Designing a minibinder against a Pseudomonas GAF domain-containing protein

The target was a GAF domain-containing protein from Pseudomonas.

Target sequence: MMRTLENDLSIIARISAVGVILKVISESTLLRFVAIARVTEDSWTTCAVLDLIGFGLKVGDPLDVTTTLCREVHASQDSILINNASADTRYCSHPTPKQYGFESYISVPIFRRDGSFFGTLCALNPEPANLDETKTLAMMSSFTHLLSLEIETQENLIETESKLLDEKLTANPESIFLPWLAMICAIHCSPFVRVHSGC

Starting binder sequence: MSEVKLSYEKRQEIKEAVSLFLDAFLEEKGLEFTPEIKEILVQRFIAASKPTPDFAEKIKKYMENNPFMKRYLERQ

Here is the predicted structure of the unmutated complex.
Amino acid sequence: MMRTLENDLSIIARISAVGVILKVISESTLLRFVAIARVTEDSWTTCAVLDLIGFGLKVGDPLDVTTTLCREVHASQDSILINNASADTRYCSHPTPKQYGFESYISVPIFRRDGSFFGTLCALNPEPANLDETKTLAMMSSFTHLLSLEIETQENLIETESKLLDEKLTANPESIFLPWLAMICAIHCSPFVRVHSGC
Amino acid sequence: MSEVKLSYEKRQEIKEAVSLFLDAFLEEKGLEFTPEIKEILVQRFIAASKPTPDFAEKIKKYMENNPFMKRYLERQ
């Protein structure tokens, strides 16, 4: 199965625990925006989100990865935790907190079981926080480990399901594929007969 | 020429319409797929069709003009 953005969004959507994970993180940290993002060198895409601040991201929405701190997580493969961006010597002059309107921020890498980078589990809030870094990152890392296992499980299930579908299509091509084609032709074709010489 | 990028909301509307078409068709043929396998088939149909923003509306109009599918829609 190909690791496409649409497939990766579907994988996260199939993990039933995601909603509870985001809620537990928000309740434990008091950070009112929590998300799972698919992150590559060139892209940042929302896979799941709990948005209690009106940030406005929905599943499938991109951010410019170059404006995010998740790019730094991707590059370093290490977590970021910021309790107060305005007071943090690493980030007080960084443009990202002002651009997105946050003072507190967490981002932890999600790796696939083969070690490849999938994206980030992240949270933020407009107001400063007082998080214990060691304890908070340990909790976040436990969730990213669970997500790593669930991603592998869903990838394997989708692969198996895809093989089963291929067998069904081979056995019954006329029953399944032809009715779809007929509908597509009716929707896209002119009322006049489309002939190979006229098209 | 250039393809129009579809919003997530439009993609979901199309997914729901394709799924509804497939449900009606599978019922007519007496075939059953698990929800997981059906989802893969739905994604394949969408990818192959390169849908326009009004694709979901067109599917529903097609179904309304098919007597079996029209009756299926009326039962939902």

All structures and binding effects here were computed, not measured, and may be mistaken.

1. The first candidate changed F to L at binder position 25 and was predicted to boost binding greatly. In helix 1, phenylalanine had touched target S175, I176 and P179; leucine kept the latter two, while binder K29 took over S175. An aliphatic side chain probably fitted this patch better than a rigid ring. This candidate became the reference, the best design so far and the basis for further replacements.

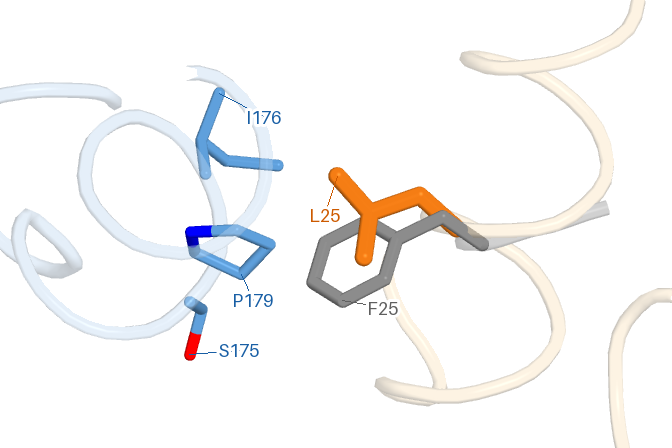
F to L at position 25 beside target S175, I176 and P179, with the old side chain gray, the new one orange and target residues blue. Only one of the repeated predictions is pictured each time, with dashes for its possible hydrogen bonds; some don't hold up in repeat predictions, and the text doesn't count them.

2. Two replacements in helix 2, E to G at position 36 and I to E at position 37, were together predicted to boost binding. Glycine nearly withdrew from target E161, perhaps easing repulsion between acids. Binder E37 kept isoleucine's contacts with target E161 and L165 but traded L164 for a salt bridge to K168. Binder E39 also gained a hydrogen bond to target S10 and a salt bridge to R14. Better charge pairing was plausible, though neither replacement could be credited alone. Both entered the reference.

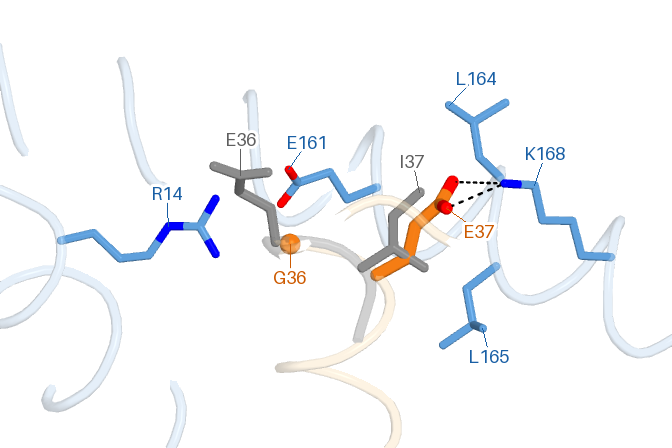
E to G at position 36 and I to E at position 37, near target R14, E161 and K168.

3. Changing R to Y at position 44 was predicted to diminish binding. From helix 2, arginine had formed a hydrogen bond with target S162 and a salt bridge with D166. Uncharged tyrosine made no lasting contact, which likely explained the decline. The reference kept arginine.

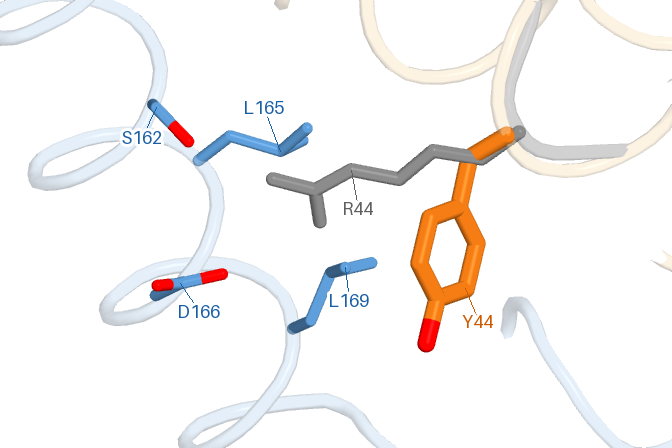
R to Y at position 44, with target S162, L165, D166 and L169.

4. With F to N at position 45, predicted binding was essentially unchanged. This helix 2 phenylalanine had lain against target I176, F177 and W180, whereas asparagine reached only W180. The ring's additional contacts apparently contributed little, and the reference stood.

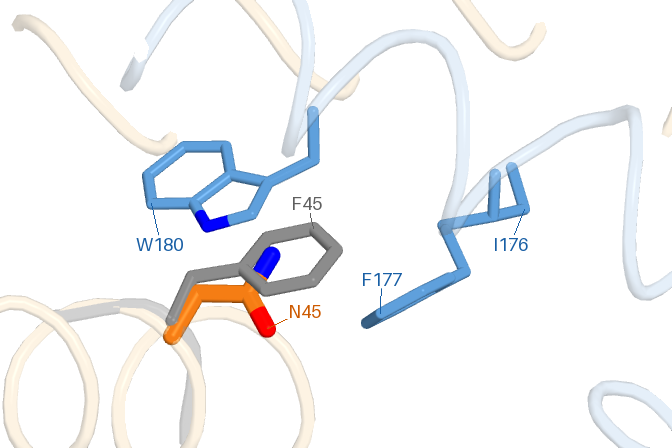
F to N at position 45, facing target I176, F177 and W180.

5. A candidate combining L to T at position 31 with E to Y at position 37 was predicted to diminish binding sharply. In the binder's loop, the shorter threonine lost leucine's contacts with target N172 and I176. Tyrosine still touched target E161 and K168 but could not preserve the salt bridge, and binder E32 lost its backbone hydrogen bond to that lysine. Either replacement could have been responsible; neither was kept.

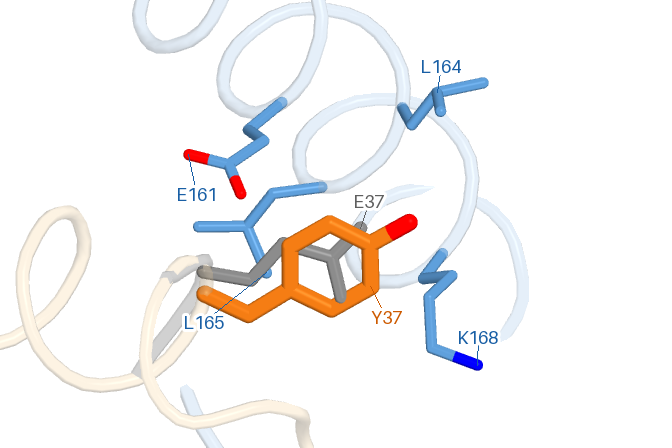
E to Y at position 37, among target E161, L164, L165 and K168.

6. Pairing L to M at position 25 with K to E at position 29 left predicted binding about level. Methionine met target I176 and P179 as leucine had, consistent with a preference for aliphatic chains. Further along helix 1, glutamate retained lysine's contact with target S175 and added a hydrogen bond, without evident benefit to the pair. The reference was retained.

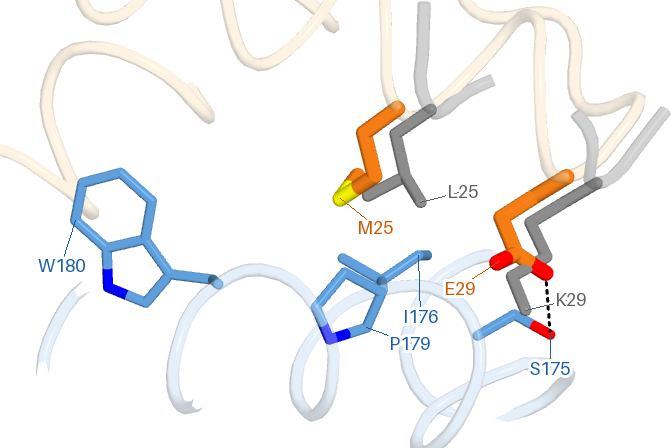
L to M at position 25 and K to E at position 29, beside target S175, I176 and P179.

7. Three helix 2 replacements, G to I at position 36, I to L at position 40 and F to L at position 45, were predicted to diminish binding and were dropped. Binder I36 reached target R14, L157 and E161, position 40 exchanged target L165 for I158, and position 45 lost target I176. Binder E37 also came close to the like charge of target E161. That repulsion may have contributed, but no single cause was isolated.

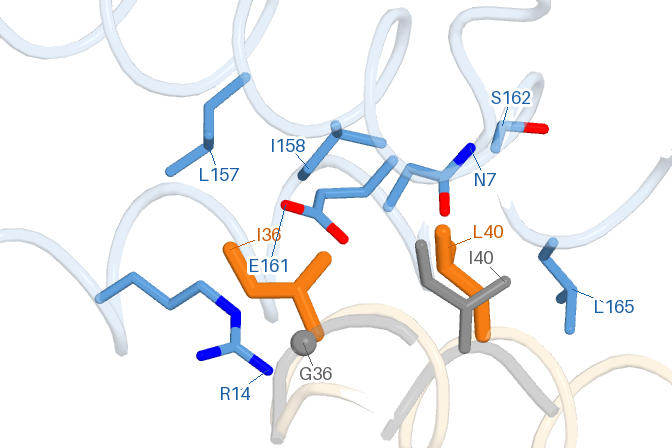
G to I at position 36 and I to L at position 40, near target R14, L157, I158, E161 and L165.

8. Binding was predicted to diminish greatly with L to P at position 26 and R to Y at position 44. Tyrosine again forfeited the bonds to target S162 and D166, while proline lost leucine's faint contact with target I176. Since the decline exceeded that of tyrosine alone, proline probably added harm by distorting helix 1. Both were discarded.

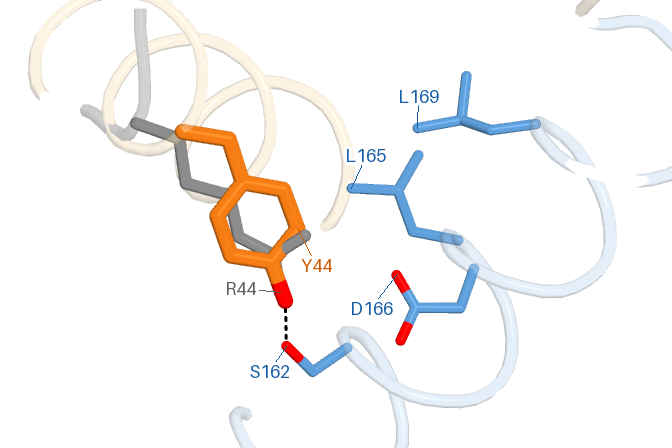
R to Y at position 44, alongside target S162, L165, D166 and L169.

9. This candidate carried L to F at position 31, S to I at position 49 and I to A at position 59, and was predicted to diminish binding severely. The loop phenylalanine added target S175, and isoleucine in helix 2 settled against target I184. In helix 3, however, alanine lost target M183 and only grazed I187. That lost hydrophobic cover may have outweighed the gains, although the effects were not separated. The reference stood.

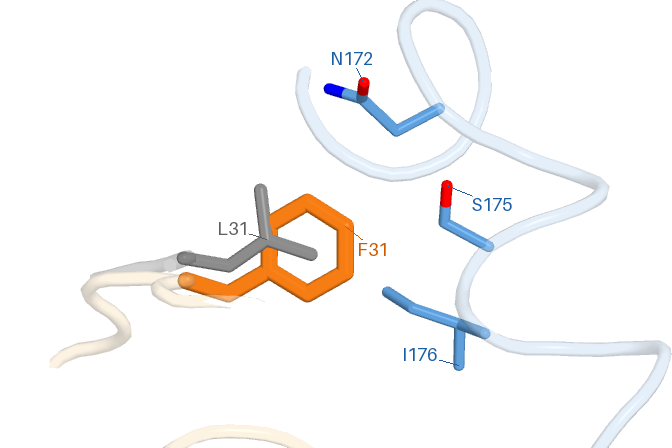
L to F at position 31, with target N172, S175 and I176.

10. Together, G to K at position 36 and F to L at position 45 were predicted to diminish binding. Unlike glycine, lysine placed a positive charge beside target R14, a possible source of repulsion. Leucine retained only target W180, and binder I40 and R44 both lost their hold on target S162. The pair was not adopted.

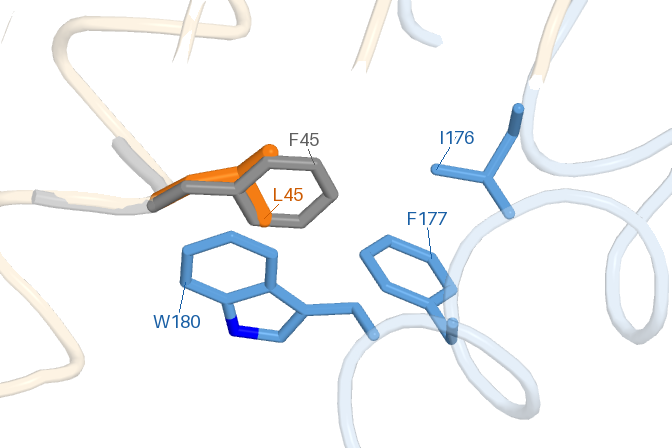
F to L at position 45, beside target I176, F177 and W180.

11. The replacement of E to I at position 32 made no appreciable difference to predicted binding. Both loop residues bonded to target K168 through the backbone, so side-chain identity probably mattered little. Glutamate stayed.

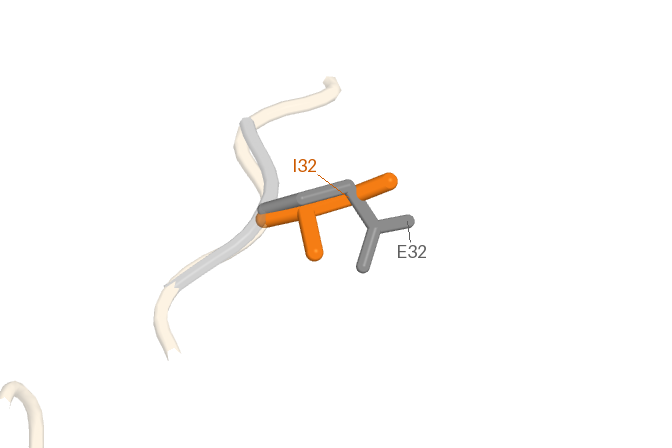
E to I at position 32, with no target residue near enough to draw.

12. Predicted binding held steady after N to S at position 65. Neither polar residue made a persistent target contact from this site in helix 3, and the reference kept asparagine.

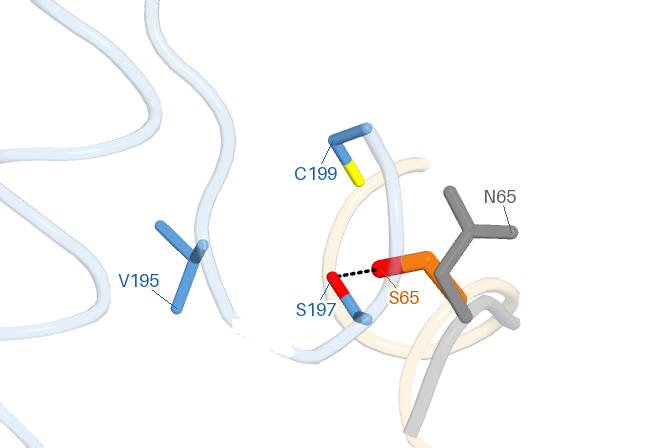
N to S at position 65, with target V195, S197 and C199.

13. Changing N to L at position 65 was predicted to leave binding much the same. Leucine reached target V193 where asparagine had no stable partner, but this hydrophobic contact seemed too peripheral to matter. It was not carried forward.

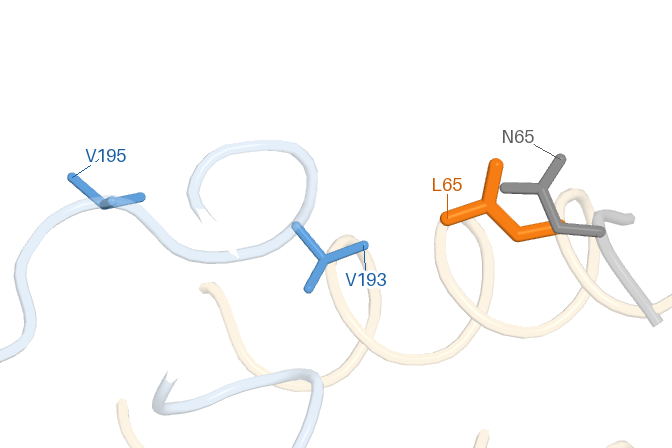
N to L at position 65, near target V193 and V195.

14. The single replacement F to M at position 21 was predicted to diminish binding greatly. From helix 1, phenylalanine had rested against target W180 and M183; methionine kept M183 but exchanged W180 for I187. Binder Y8, R11 and L31 also lost contacts, and gains elsewhere did not compensate. The aromatic contact with tryptophan probably helped seat the binder, and phenylalanine remained in the reference.

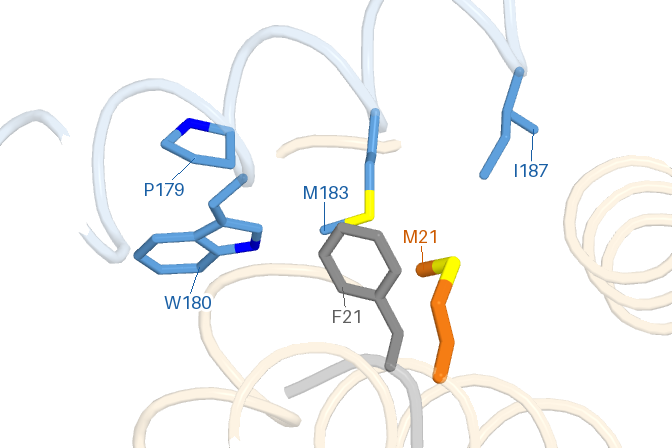
F to M at position 21, among target P179, W180, M183 and I187.

15. A candidate with T to D at position 34, Q to N at position 43 and F to L at position 45 was predicted to boost binding. The loop aspartate, like threonine, only brushed target K168. In helix 2, asparagine hydrogen-bonded to target E6, whereas glutamine had scarcely reached S10. Leucine kept target W180 but gave up I176 and F177. The new bond may have helped, but the gain belonged to the combination, which became the reference.

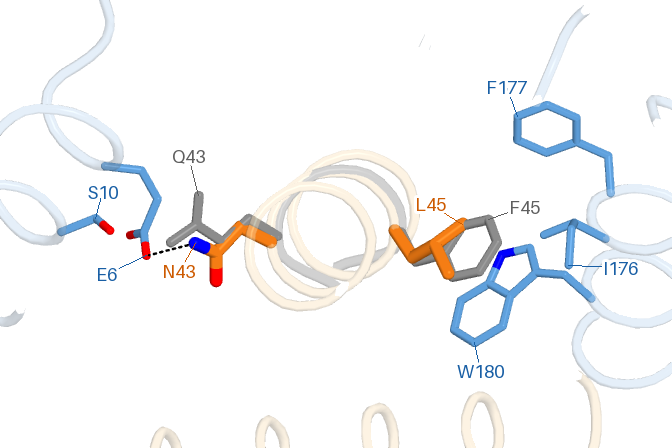
Q to N at position 43 and F to L at position 45, with target E6, S10, I176, F177 and W180.

16. With Y to D at position 62, binding was predicted to diminish. Tyrosine in helix 3 had covered target M183 and A186; aspartate reached only M183, and binder N43 lost its hydrogen bond to target E6. A short, charged side chain likely suited this nonpolar patch poorly, and the reference was unchanged.

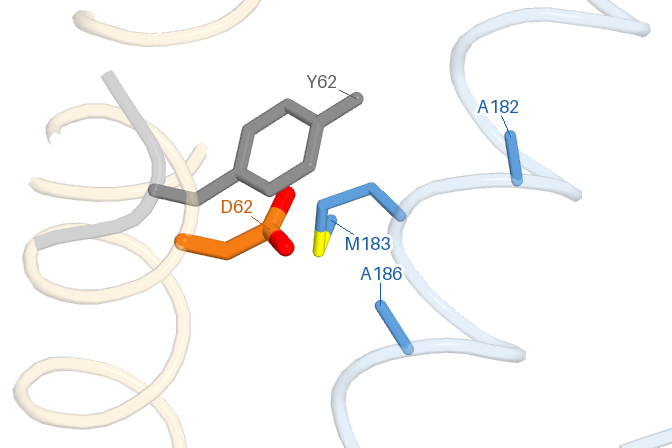
Y to D at position 62, facing target A182, M183 and A186.

Candidate 15 was the best overall. Its accumulated replacements, giving binder L25, D34, G36, E37, N43 and L45, were predicted to boost binding greatly over the start, and its interface was modelled with confidence.

Final binder sequence: MSEVKLSYEKRQEIKEAVSLFLDALLEEKGLEFDPGEKEILVNRLIAASKPTPDFAEKIKKYMENNPFMKRYLERQ

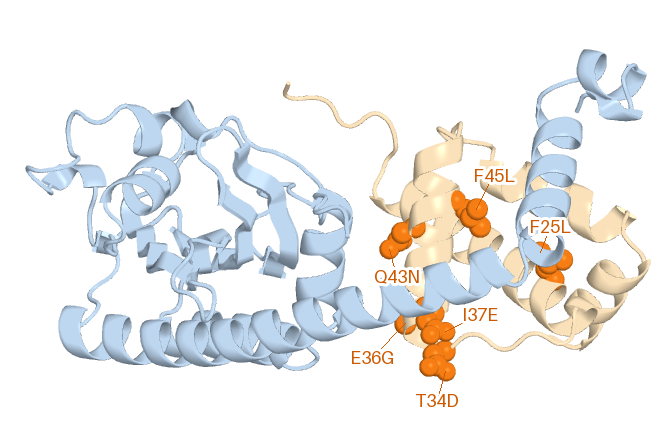
The final complex, with the target pale blue, the binder pale orange and side chains that differ from the start as orange spheres.

The predictions favored a hydrophobic binder face against the target stretch from I176 to I187. This meant aromatic F21 against target W180 and M183, leucine or methionine at position 25, and tyrosine over aspartate at position 62. Binder V18, F55 and I59 completed this face, though their individual importance was not established.

They also favored complementary polar groups on helix 2. The clearest was binder R44 opposite target S162 and D166. Binder E37 opposite target K168, N43 opposite target E6 and glycine at position 36 were supported only in combinations. Binder positions 32, 45 and 65 tolerated the single replacements tried.

The predictions argued against removing the ring at binder position 21, restoring one at 25, or giving up the arginine at 44. Less directly, they discouraged proline within helix 1, bulky or charged residues at 36, and shortening the hydrophobic side chains at 31 and 59.